The starting design was an 80-residue helical minibinder that sat against a helical face of its target, a chorismate mutase domain-containing protein.

Target sequence: MPEPKDSIGRQQQIRQEDSAAIDQQIARLEEDIRRLKIDFDIYFNGGSKRAPHEARGRVEAQIKKLSDNRSLNYAQRYLLTSIISRYHSYRELWRRIMKERNEPFF

Starting binder: SEERRAKRLVQRYSEAVPRMMMRGSPGADELERRGTRAILAARTLEELAEAARAMIKEFAALAEDNGDPELAERVRRLLQ

Modelled complex:
Amino acid sequence: MPEPKDSIGRQQQIRQEDSAAIDQQIARLEEDIRRLKIDFDIYFNGGSKRAPHEARGRVEAQIKKLSDNRSLNYAQRYLLTSIISRYHSYRELWRRIMKERNEPFF
Amino acid sequence: SEERRAKRLVQRYSEAVPRMMMRGSPGADELERRGTRAILAARTLEELAEAARAMIKEFAALAEDNGDPELAERVRRLLQ
């Protein structure tokens, strides 16, 4: 077939585009975690009426989606693992504060 | 091993970020964004380790430039 070189080149381009999309998802997750921490700090200081659990749910969905991805390269895998570990540290802190305030934390 | 070293350095880099943010260090958000790009650009385990190491040094330098040498020293200790 006249397209075996084009097929190989196209598969490489698709993998590069997929990798760039994963990079963007990791950067977005990192930014969303940063924003979520700020939103919880605002809530605990009385600056908002509701704890930002909807945003927390979206962050956790992003984490699950990326954790289930089997195509991460070394840099993506190790950075993601570190981001997830940092998120769980924040989540544990928020859980403890909510418990001290007699507020549910799902 | 080379993999263990790279993984540890990325983890240590990620520990630097909350230290900088909790201190309110000016420029830490922008440096984190730059660090994410540098780490994600790495093509080998050696490049990954060096990118993480370089970014920890950058965070320490930022703390020094902001007049916080105690934070700078704490961040530098993440290298060893």

The binder's first helix ran along target Tyr78, Ser82 and Arg86. Its second helix reached from the target's charged Glu30, Glu31 and Arg34 to Leu79, and its third rested on target Tyr74, Ala75 and Tyr78. All structures here were modeled, so every effect on binding is a prediction, not a measurement.

Adding D29E to the starting design was predicted to tighten binding. In helix 2, Asp29 had formed a salt bridge with target Arg34, whereas Glu29 packed against that arginine. The extra methylene may have offered more contact while preserving the negative charge. This variant became the running best.

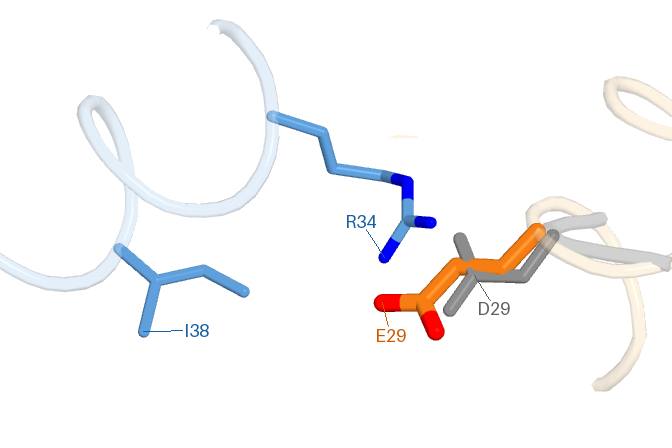
D29E beside target Arg34 and Ile38, with the old side chain gray, the new one orange and target residues blue. Here and below, any dashes link polar atoms that lie close in one sampled model; the text goes by what most predictions agree on, which may be fewer bonds.

For predicted binding, M22F was highly detrimental. Met22 in helix 1 had no stable contact with the target, yet with phenylalanine there the binder could not be placed reliably. The contacts did not explain this, and methionine stayed.

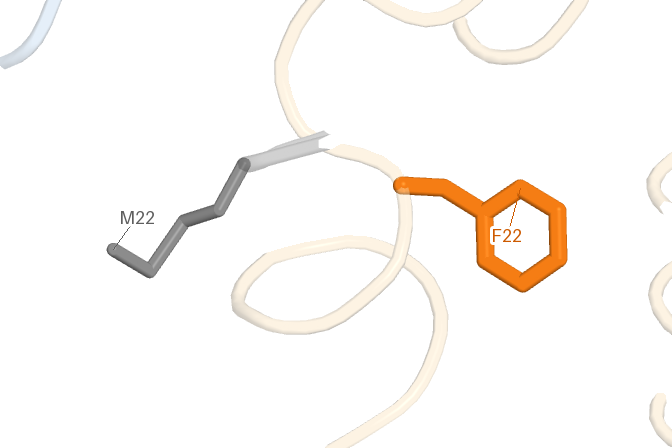
M22F laid onto the earlier pose, with no target residue near enough to draw.

The predicted effect of L48I was stronger binding. In helix 3, Leu48 had touched target Tyr74, Ala75 and Tyr78. Ile48 let go of Tyr78, while binder Ala6, Gln11 and Tyr13 picked up target Tyr78, Ser82 and Leu79, respectively. The differently branched side chain perhaps let helix 1 settle closer. L48I joined D29E in the running best.

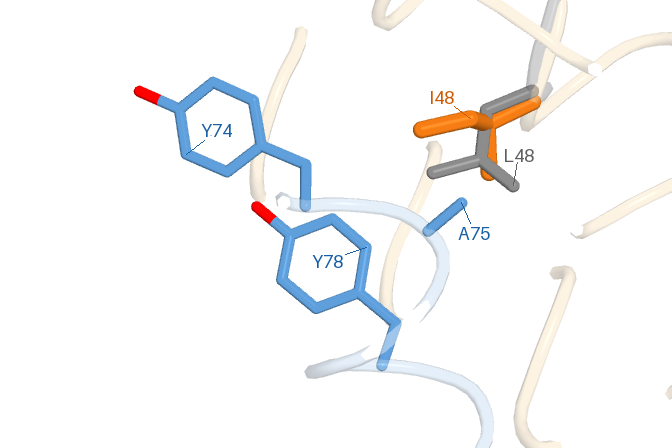
L48I with target Tyr74, Ala75 and Tyr78.

Introducing I39G was expected to make binding much weaker. Ile39 in helix 2 only grazed target Ala75 in the running best, but the glycine variant had no dependable pose and was dropped. Glycine removes hydrophobic bulk and favors helices poorly, so the damage may have been to the binder's own structure.

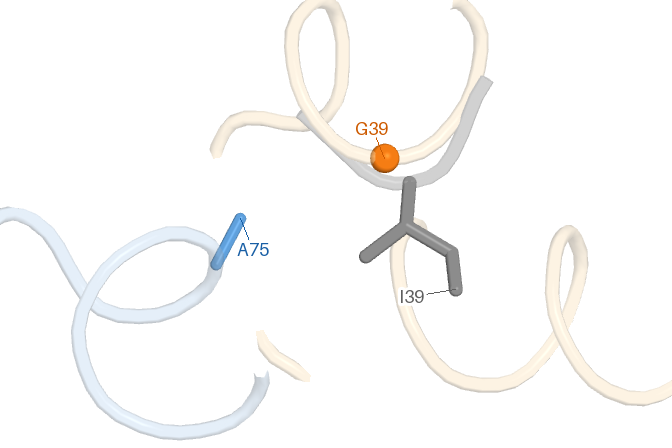
I39G laid onto the earlier pose near target Ala75.

As far as modeled binding went, E32Q was neutral. Glu32 in helix 2 formed salt bridges with target Arg34 and Arg86 while pressing against the like-charged Glu30. Glutamine kept only the packing on Glu30, so lost attraction and relieved repulsion plausibly canceled out. Glu32 stayed.

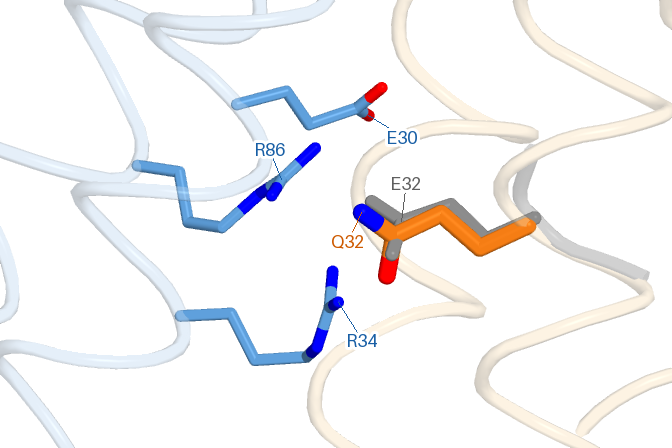
E32Q among target Glu30, Arg34 and Arg86.

The predicted effect of E32K was weaker binding. Lysine paired with target Glu30 and Glu31, but gave up both arginine bridges and put a positive charge beside target Arg34. Binder Ser14 gained a backbone hydrogen bond with target Arg86, while binder Ser14, Val17 and Glu29 lost their packing on target Ser82, Arg86 and Arg34. Reversing the charge apparently disturbed the neighborhood more than removing it had, and the running best stood.

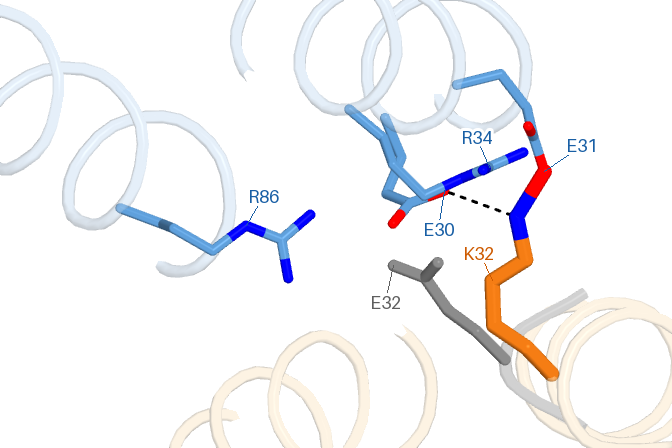
E32K among target Glu30, Glu31, Arg34 and Arg86.

Putting R33H into the binder was computed to weaken binding greatly. Arg33 in helix 2 had a salt bridge to target Glu31, despite lying near the positive Arg34. Histidine touched Glu31 and hydrogen-bonded to Arg34, but this shorter, mostly neutral side chain seemingly could not make up for the lost ion pair. Arg33 was retained.

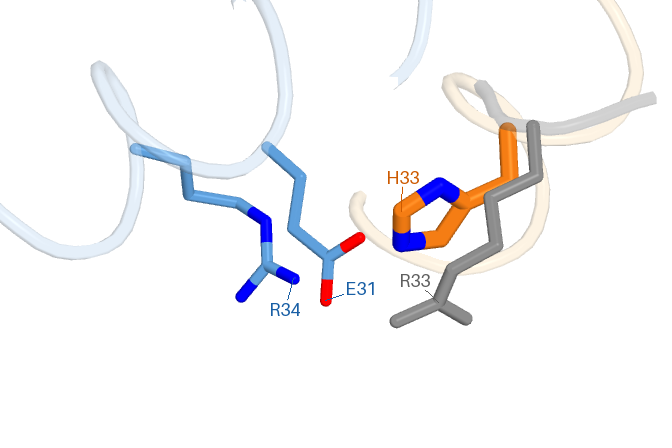
R33H with target Glu31 and Arg34.

In terms of predicted binding, E3Y was very harmful. Glu3, near the start of helix 1, had leaned on target Tyr78 and hydrogen-bonded to it. With tyrosine no convincing complex emerged, possibly because the rigid ring fitted poorly beside the target's tyrosines. The variant was discarded.

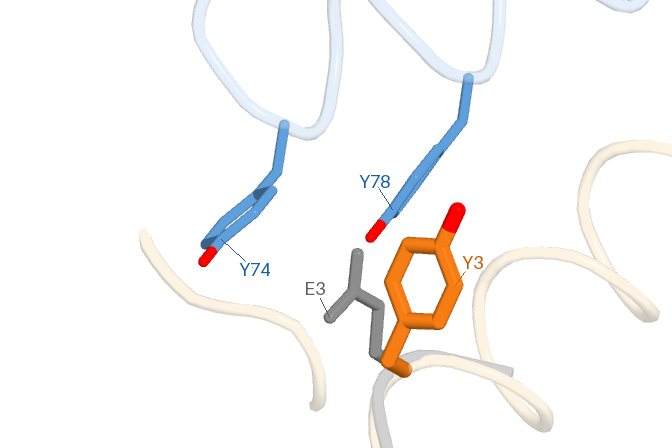
E3Y laid onto the earlier pose beside target Tyr74 and Tyr78.

The expected result of E3F was far weaker binding. Phenylalanine likewise left the pose uncertain, which suggested trouble with the aromatic ring itself more than with tyrosine's hydroxyl. The running best kept Glu3.

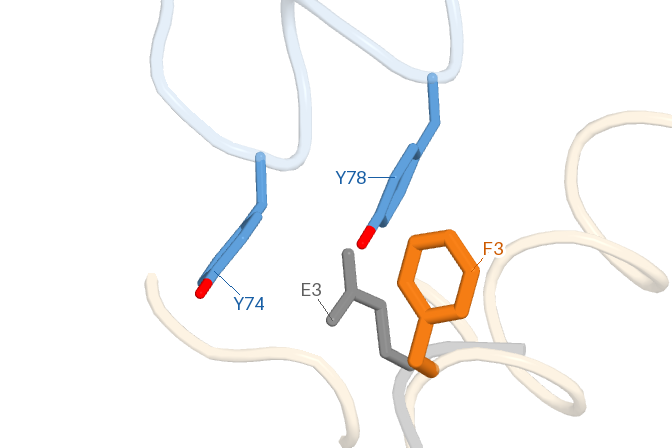
E3F laid onto the earlier pose beside target Tyr74 and Tyr78.

Adding L45F was predicted to loosen binding. Both leucine and phenylalanine at this helix 3 position lay against target Tyr74 and Tyr78. However, binder Ala6 lost target Tyr78, and binder Gln11 lost its hydrogen bond and packing with target Ser82. The larger ring may have nudged helix 1 away, and it was not kept.

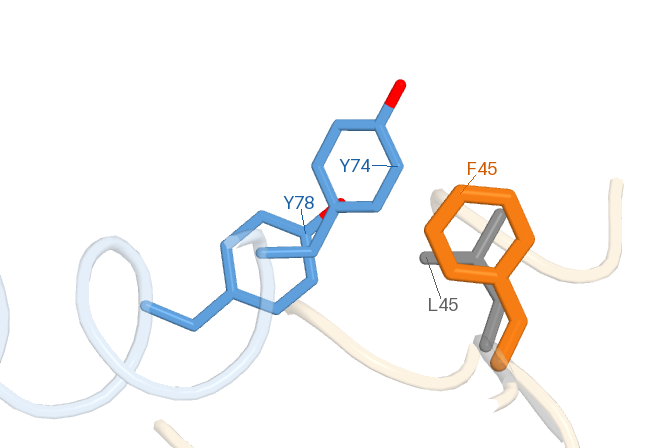
L45F against target Tyr74 and Tyr78.

For modeled binding, T36Y was severely detrimental. Thr36, midway along helix 2, had nestled against target Ala27, Glu30 and Leu79 and hydrogen-bonded to Glu30. Tyrosine gave no trustworthy pose, probably because it was too large for that space. Threonine remained.

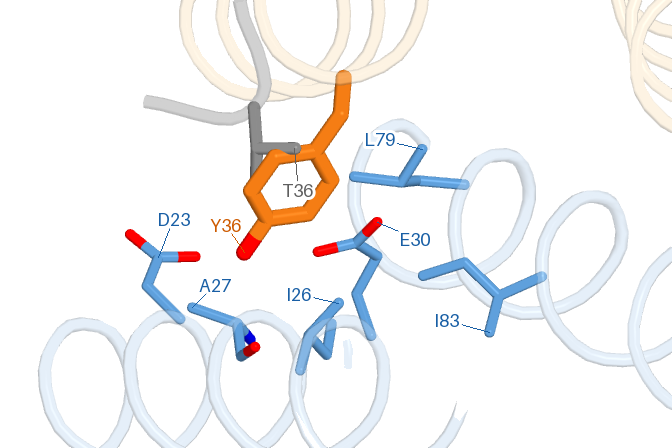
T36Y laid onto the earlier pose among target Asp23, Ile26, Ala27, Glu30, Leu79 and Ile83.

The expected effect of P18T was that binding got stronger. Threonine rested on target Arg86 as proline had, so the differences lay elsewhere. Binder Glu3 reached target Tyr74 and binder Met22 reached target Tyr90, while binder Val10 and Gln11 released target Leu79 and Ser82. Proline can kink a helix, so removing it may have let both ends of helix 1 meet the target. P18T was carried forward with D29E and L48I.

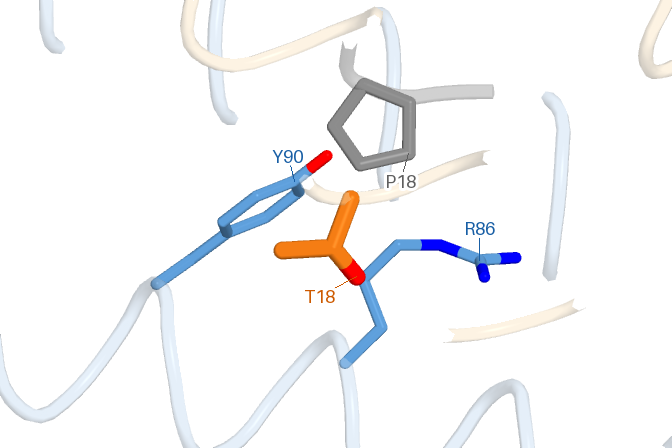
P18T with target Arg86 and Tyr90.

Introducing K7R was expected to leave binding about the same. Both side chains lay on target Tyr78 from helix 1, and either long, positive residue seemed able to cover that ring. Lys7 stayed.

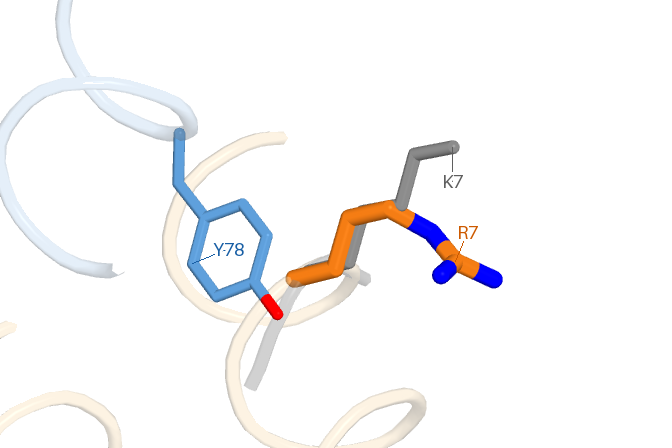
K7R against target Tyr78.

As for predicted binding, L40R was strongly detrimental. Leu40 in helix 2 had contacted target Asp23, Gln76 and Leu79. Arginine added a salt bridge to Asp23 but lost Gln76, and binder Arg33 stopped packing against target Glu31. The new ion pair presumably did not repay the cost of partly burying a charge, and leucine was kept.

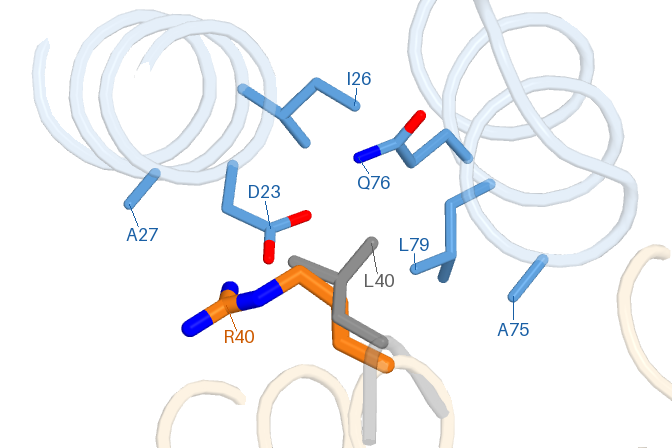
L40R among target Asp23, Ile26, Ala27, Ala75, Gln76 and Leu79.

The computed effect of E3R was neither stronger nor weaker binding. Arginine kept the contact with target Tyr74 and lost the hydrogen bond to target Tyr78. That bond and the negative charge therefore looked dispensable, consistent with shape having been the aromatics' problem. The running best was unchanged.

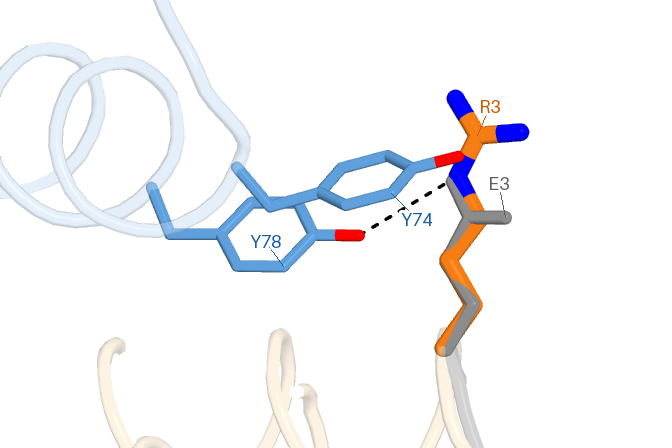
E3R beside target Tyr74 and Tyr78.

Adding L40K was predicted to make binding much weaker. Where leucine had fitted against target Asp23, Gln76 and Leu79, lysine left the binder without a credible placement. As with arginine, a positive charge seemed a poor substitute for hydrophobic packing, and Leu40 remained.

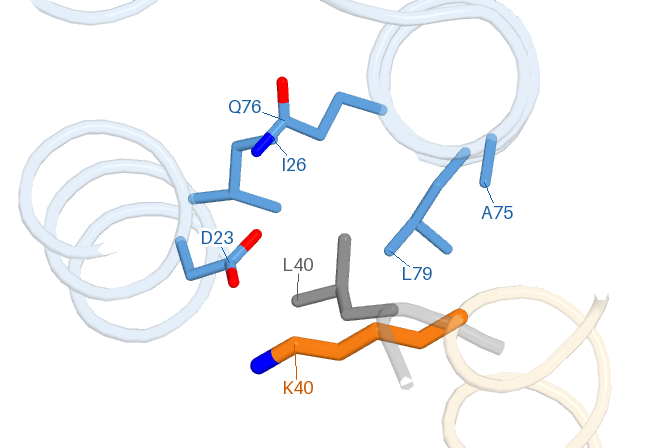
L40K laid onto the earlier pose among target Asp23, Ile26, Ala75, Gln76 and Leu79.

For expected binding, R74E was neutral. Neither residue at this position in the binder's fourth helix made lasting contact with the target, which probably explained why the charge reversal mattered so little. It was not adopted.

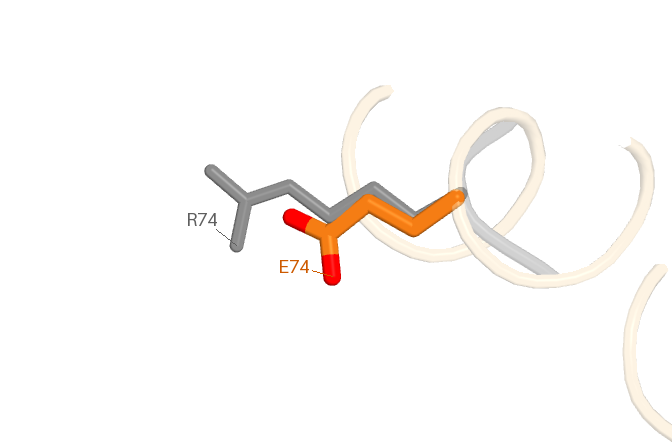
R74E, with no target residue near enough to draw.

The best design overall was D29E+L48I+P18T, which had a confidently modeled interface and was predicted to bind far better than the start.

Final binder: SEERRAKRLVQRYSEAVTRMMMRGSPGAEELERRGTRAILAARTLEEIAEAARAMIKEFAALAEDNGDPELAERVRRLLQ

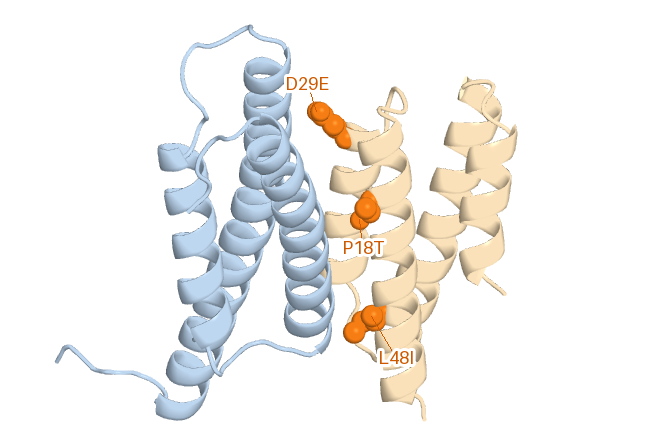
The final complex, with the target pale blue, the binder pale orange and the side chains from D29E+L48I+P18T as orange spheres.

Taken together, the predictions favored medium-sized aliphatic side chains against the target's stretch from Tyr74 to Leu79, supplied by binder Val10, Ile39, Leu40, Leu45 and Ile48, with a small, hydrogen-bonding Thr36 beside target Glu30. At the charged patch they favored binder Glu29 against target Arg34, binder Arg33 paired with target Glu31, and glutamate or glutamine at binder position 32. Helix 1 did best with a flexible charged residue at 3, lysine or arginine at 7 over target Tyr78, Ser14, Val17 and Thr18 around target Arg86, and Met22 by target Tyr90. The binder replacements they disfavored were aromatic rings at 3, 22, 36 and 45, glycine at 39, histidine at 33, and positive charges at 32 and 40, even where these formed new salt bridges.